# Editing a minibinder against a tick ML domain protein

## The starting design

The starting design was an 81-residue minibinder, modelled against a putative ML domain protein from ticks (Ixodoidea). All structures and outcomes here were computed: a model's assessment of the interface decided each trial, and nothing was measured.

Target sequence: MTKKQCSKPRSCSAFVPRFVQPSSEMNLFHKMLTVLTSTLCQAQQRITFQHCGGSVIQSLIVTPCTSDPCVIPVGTQINITFEVESNQDSNRVLFDPRVTVLGVQLPIPGVKKDACRSGAVFCPVHKGKLFAGTISAYVYNFVPSLTVTTTWKMLGAQGIIACGATNVTVVRK

Starting binder sequence: MKKVSFEMEADEDGNIWRFKVTSPNGKYELIIEFKDKEASMKLYDENGNELSKEEAKKVLELLAKEHEDFFKFLLSILESQ

Predicted complex (target, then binder):
Amino acid sequence: MTKKQCSKPRSCSAFVPRFVQPSSEMNLFHKMLTVLTSTLCQAQQRITFQHCGGSVIQSLIVTPCTSDPCVIPVGTQINITFEVESNQDSNRVLFDPRVTVLGVQLPIPGVKKDACRSGAVFCPVHKGKLFAGTISAYVYNFVPSLTVTTTWKMLGAQGIIACGATNVTVVRK
Amino acid sequence: MKKVSFEMEADEDGNIWRFKVTSPNGKYELIIEFKDKEASMKLYDENGNELSKEEAKKVLELLAKEHEDFFKFLLSILESQ
Repeated sequence: MTKKQCSKPRSCSAFVPRFVQPSSEMNLFHKMLTVLTSTLCQAQQRITFQHCGGSVIQSLIVTPCTSDPCVIPVGTQINITFEVESNQDSNRVLFDPRVTVLGVQLPIPGVKKDACRSGAVFCPVHKGKLFAGTISAYVYNFVPSLTVTTTWKMLGAQGIIACGATNVTVVRK
Repeated sequence: MKKVSFEMEADEDGNIWRFKVTSPNGKYELIIEFKDKEASMKLYDENGNELSKEEAKKVLELLAKEHEDFFKFLLSILESQ
């Protein structure tokens, strides 16, 4: 089991159950608990991006990521955390993520589009109010090593809420 | 010049789980499916028969000569399977 410390100011996922248990079972349970209290630390990276519509994105942070632009191995589960000031009142927030591969624009598979239903965003959003959310995406193993542009568009009832584009490099193995 | 056509299917959560790519001549359909953390690509002829990996490679190589950029990408995916 990994003993882990973040070496930089980063978001860390920690799973730390706390308990006290009296008995001869204490030694085994202590060993299990010691293994379970190891902190998981995933590097996160604030990403520069190009605006492509809607409101100004205040921040865009990718986890795991250690460079700007990100270099992400295949088979990686990523989270994209954002902060945006809404330009509209909307009961709906939909993601429309796209990737441009060799001149062809495709929707990114495996992303739940309805941010309200998925819980990625707490809805409704309100004009002039800052809100945050997290998009989950998976980099499938069959993807070749390449650098692509990804476009992360967010739509409300009255049109584009925000849009940001960034490059990402995918690496095999 | 004919264009590559794309059709996509989404589940009830709006997650795109299937792409269908039709070759410019209409003779071939390429199906890419995503389920959980798995993805697969299969190629079919105009009669609906699934091509072997070697047949699919030959077809994608020919298509890449006419429509180079995108079919080279698809060929790279096929070879990774």

The binder's strands lay against a largely nonpolar surface. F6, M8 and F19 covered target V104, L106, P107 and P109, while I32, F34 and A39 gathered around target Y140 and F142. Its second helix, through D69, F70, F73, S76, I77 and S80, met target V101, L102, V104, F142, P144 and L146.

A binder loop supplied most of the polar contacts. D13 formed a salt bridge with target R117, and N15 hydrogen-bonded to the backbone of target G110 and V111. I16 rested on target P107 and shared a backbone hydrogen bond with target G110.

Each trial edited the best design so far, called the incumbent, and was compared with it. Residues belong to the binder unless marked as the target's.

## Trial 1: F19W

F19W, in the second strand, was predicted to destabilize the complex greatly. Phenylalanine had rested on target P107 and P109. Tryptophan kept both contacts, reached target L106 and hydrogen-bonded to the backbone of target P107. However, D13 and N15 lost their hydrogen bonds to the target backbone, suggesting that the larger ring was accommodated at the loop's expense.

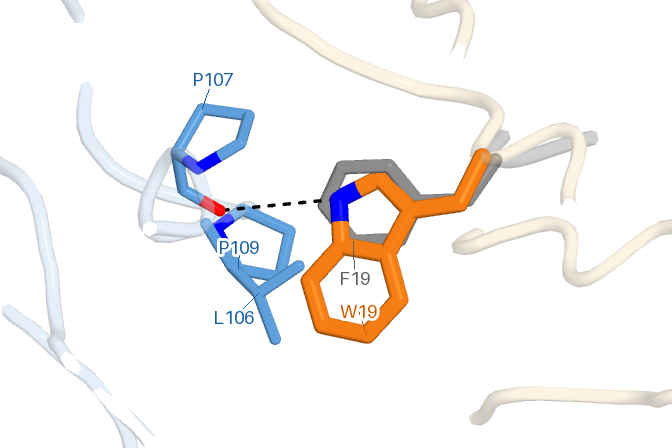
F19W beside target L106, P107 and P109, with the old side chain in gray, the new one in orange and target residues in blue. Only one of the repeated predictions is pictured each time, with dashes for its possible hydrogen bonds; the text counts only contacts that most of the models share.

## Trial 2: I16A

The loop edit I16A sharply reduced predicted binding. Alanine lacks most of the hydrocarbon that isoleucine had placed against target P107, so the loop may have lost an anchor. The variant could not be placed reliably on the target, leaving its contacts unknown.

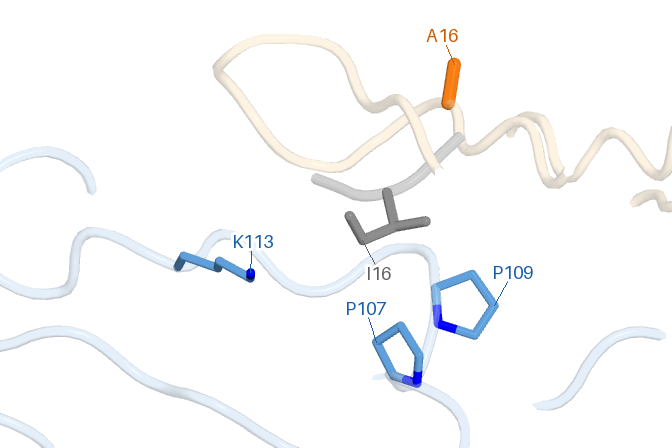
I16A, with the variant laid onto the earlier design's pose beside target P107, P109 and K113.

## Trial 3: F6I

With F6I in the first strand, the modelled interface improved. Phenylalanine had touched target V104 and L106. Isoleucine kept only the latter contact, and F19 now reached that leucine too. A smaller, branched side chain may have let the strands settle more comfortably. This variant became the incumbent.

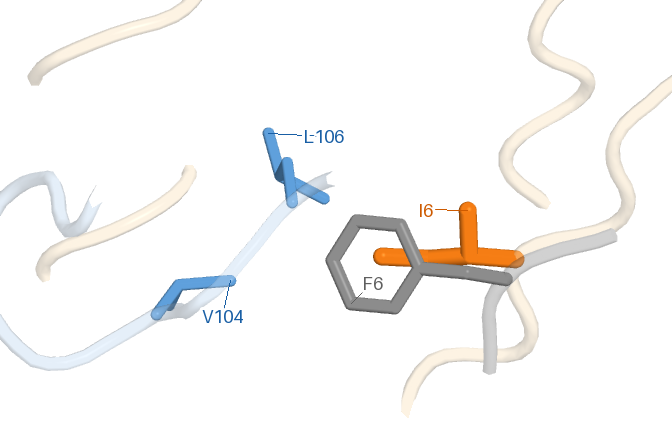
F6I beside target V104 and L106.

## Trial 4: D69P

D69P, in the second helix, was predicted to stabilize the complex. Aspartate had lain against target L102, which proline only grazed. F19 lost its contact with target L106, and S80 its hydrogen bond to target F142, so the contacts do not explain the gain. Removing a charge beside a leucine may have helped, as might proline's rigidity. D69P was carried forward with F6I.

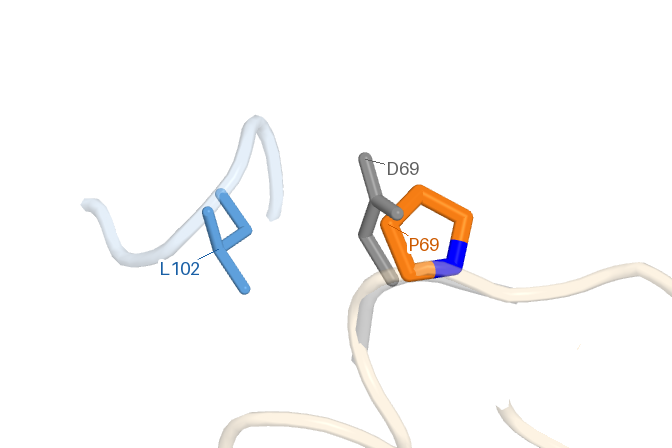
D69P beside target L102.

## Trial 5: F19W

On this new background, F19W was expected to give a much weaker binder. The ring exchanged target P107 for target L106 while staying on target P109. I16 also slipped from target P107 to P109, and N15 lost its hydrogen bonds to target G110 and V111. Again, extra bulk appeared to disturb the loop.

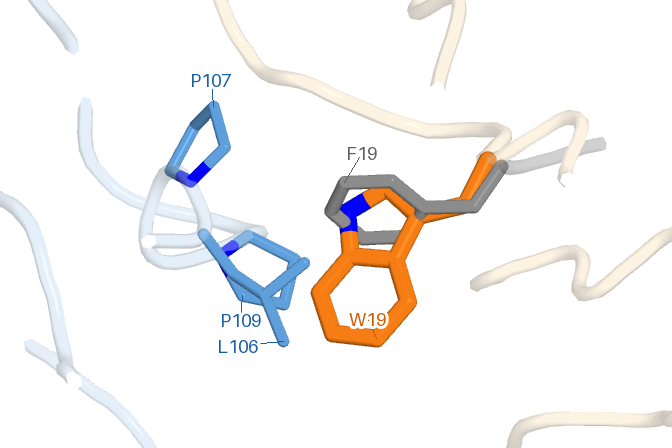
F19W beside target L106, P107 and P109.

## Trial 6: M8E+S80N

Combining M8E in the first strand with S80N in the second helix improved predicted binding. Glutamate stayed against target P107, as methionine had. Serine had touched target F142 and bonded through its own backbone to target R172. Asparagine lay against both and restored a hydrogen bond to the backbone of target F142, perhaps thanks to its longer reach.

Elsewhere, the backbone of D36 bonded to target Y140, and N15 switched from target G110 and V111 to the backbone of target K113. Neither edit was tested alone, so neither can take the credit. Both joined the incumbent.

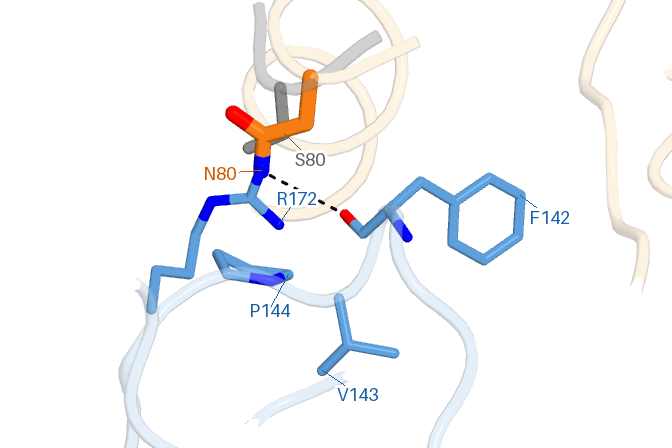
S80N beside target F142, V143, P144 and R172.

## Trial 7: N15V

The modelled interface deteriorated severely with the loop edit N15V. Valine's side chain cannot form hydrogen bonds, and no lasting contact replaced asparagine's bond to target K113. The binder shifted, bringing W17 onto target L106, P107 and P109, while I6 and I16 lost their holds. The amide had probably helped keep the loop in register.

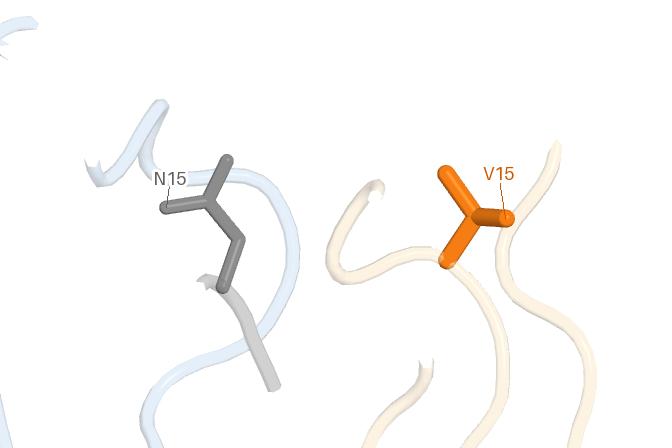
N15V, with the old binder laid onto the new pose and no target residue close enough to draw.

## Trial 8: S76F

S76F, in the second helix, greatly reduced predicted binding. Serine had touched only target P144, whereas phenylalanine also reached target F142 and R172. Meanwhile, I32 lost target F142, A39 lost target Y140 and F73 lost target L146. The ring may have acted as a wedge between surfaces that already fitted.

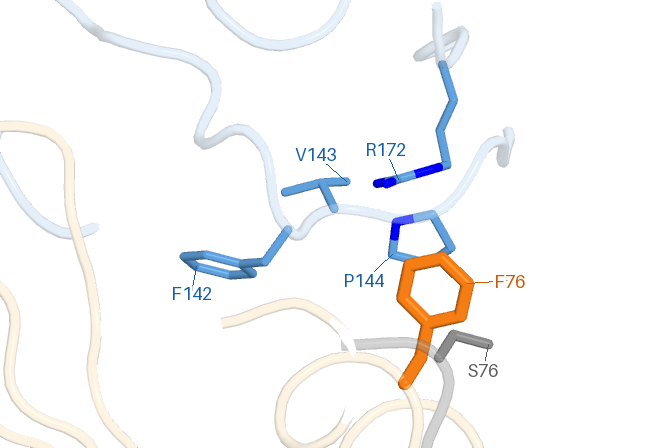
S76F beside target F142, V143, P144 and R172.

## Trial 9: I16D+F19W

Together, I16D and F19W were predicted to destabilize the complex severely. Aspartate kept neither isoleucine's packing against target P107 nor its backbone bond to target G110, consistent with a charge being unsuited to that nonpolar spot. Tryptophan added a hydrogen bond to the backbone of target P107, and E8 gained a salt bridge with target K113, but N15, I32 and A39 lost contacts. Either edit could have contributed to the decline.

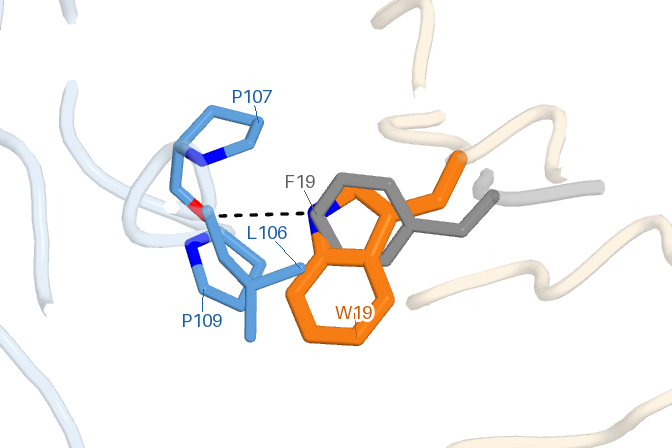
F19W beside target L106, P107 and P109.

## Trial 10: F19W+Q81F

Pairing F19W with Q81F, at the binder's C terminus, was expected to yield a weaker binder. Tryptophan again bonded to the backbone of target P107, and phenylalanine settled against target F142, which glutamine had only brushed. These gains apparently did not offset the losses: N15 let go of target K113, I32 of target F142 and A39 of target Y140.

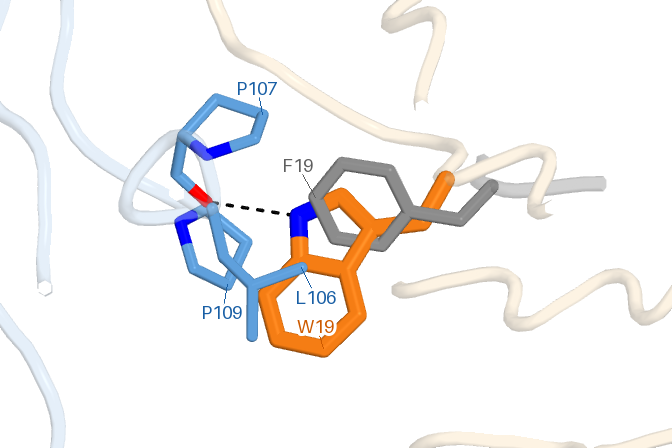
F19W with target L106, P107 and P109.

## Trial 11: F34L+S76I

Predicted binding fell steeply with F34L in the third strand and S76I in the second helix. Leucine retained phenylalanine's partners, target P109, Y140 and F142, and isoleucine stayed on target P144. Yet N15 and I16 lost their hydrogen bonds, and I32 left target F142. Losing a flat ring beside the target's aromatics, adding bulk to the helix, or both may have altered the fit.

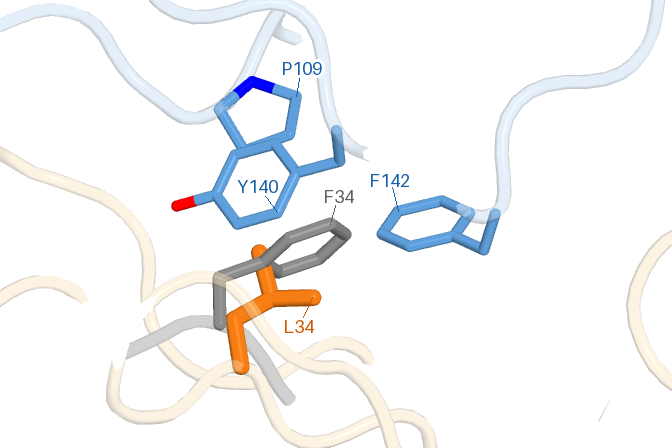
F34L beside target P109, Y140 and F142.

## Trial 12: Q81F

With Q81F alone, the modelled interface deteriorated. The new ring again made fuller contact with target F142 than glutamine had, but N15 lost its bond to target K113, and I16 came away from target P107 and G110. Extra packing at the terminus seemed a poor exchange for the loop's grip.

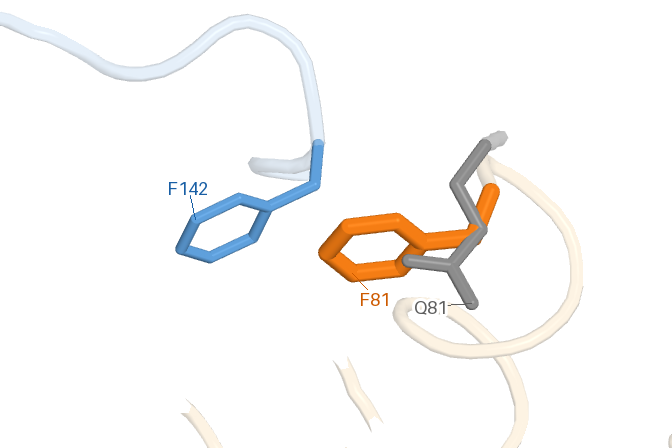
Q81F beside target F142.

## Trial 13: N80F

N80F, at the end of the second helix, was expected to make a far weaker binder. Phenylalanine kept target F142 and R172 and added target N141, but gave up the hydrogen bond to the backbone of target F142. N15 and D36 lost hydrogen bonds too, and I32 lost its packing. This position appeared to suit a smaller, polar side chain such as serine or asparagine.

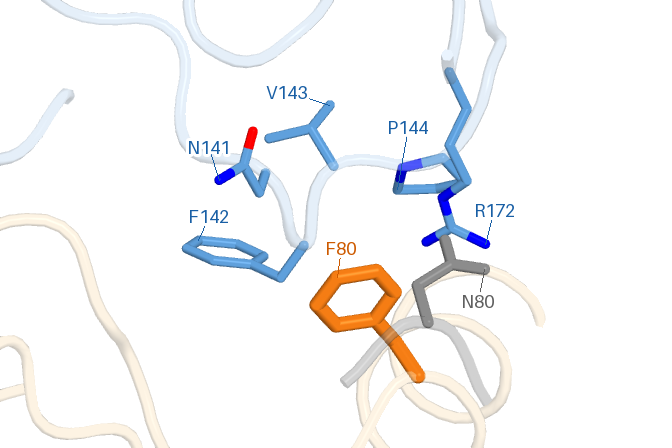
N80F beside target N141, F142, V143, P144 and R172.

## Trial 14: I16T

A large drop in predicted binding followed the loop edit I16T. Threonine is branched like isoleucine, but shorter and polar. It held neither target P107 nor target G110, and N15 lost its bond to target K113. Branching alone was apparently insufficient without isoleucine's nonpolar bulk.

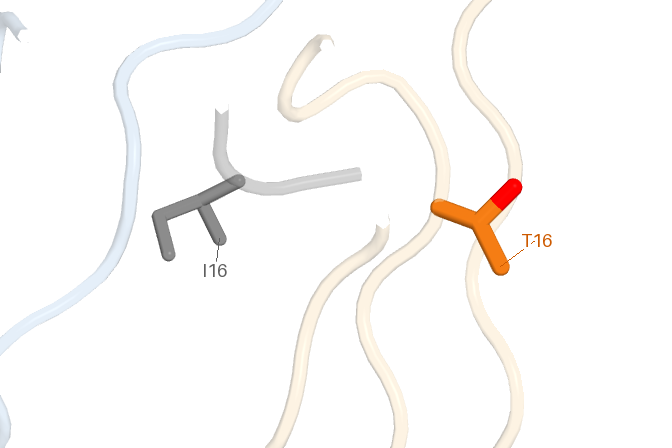
I16T, with the old binder laid onto the new pose and no target residue near enough to show.

## Trial 15: I16D+H67G

I16D, joined by H67G in the first helix, was predicted to destabilize the complex greatly. Aspartate again lost isoleucine's contacts, and the binder shifted, placing W17 on target P107, P109 and G110. Position 67 had no persistent target contact before or after, although glycine can loosen a helix. The result fitted the other replacements of I16, but a cost from H67G could not be excluded.

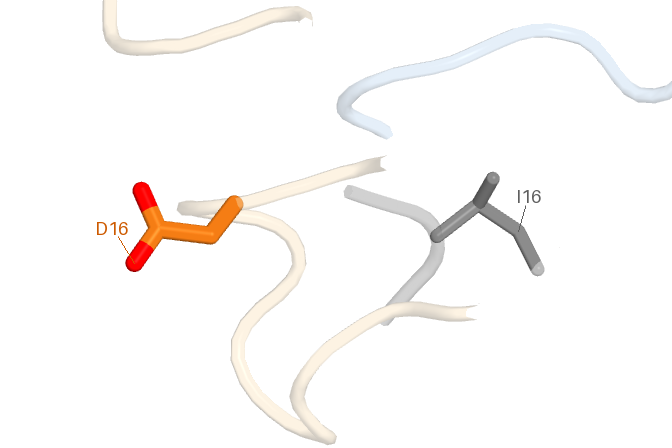
I16D, with the old binder laid onto the new pose and no target residue within drawing range.

## The final design

The best design carried F6I+M8E+D69P+S80N and was expected to be a much stronger binder than the starting design. Its interface was modelled with confidence.

Final binder sequence: MKKVSIEEEADEDGNIWRFKVTSPNGKYELIIEFKDKEASMKLYDENGNELSKEEAKKVLELLAKEHEPFFKFLLSILENQ

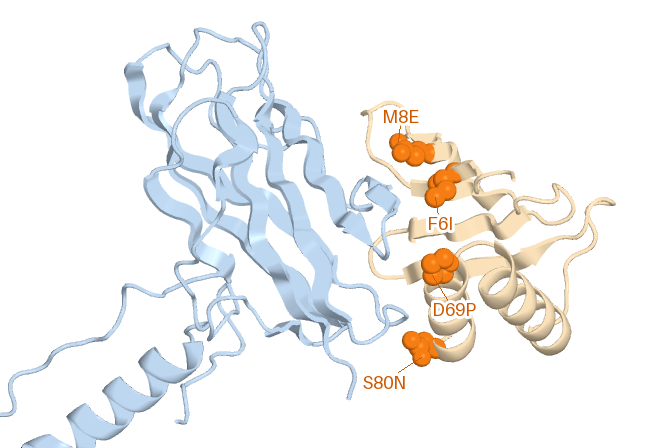
The final complex, with the target in pale blue, the binder in pale orange and the side chains changed by F6I+M8E+D69P+S80N as orange spheres.

## What this target wants from a binder

The predictions favored nonpolar cover over two target patches. I6, I16 and F19 covered target L106, P107 and P109, while I32, F34, A39, F73 and I77 surrounded target Y140, F142 and P144. Hydrogen bonds to the target backbone complemented this packing, with asparagine preferred at positions 15 and 80, and D13 kept its salt bridge to target R117. Proline was favored over aspartate at 69 and a small side chain at 76. Glutamate at 8 was supported only alongside S80N.

The predictions disfavored small or polar replacements for I16, valine at 15, tryptophan at 19, phenylalanine at 76, 80 or 81, and the pair F34L+S76I. Larger side chains often gained contacts locally while others disappeared across the interface. The favored designs kept both the loop's hold on the target backbone and the strands' packing around target F142.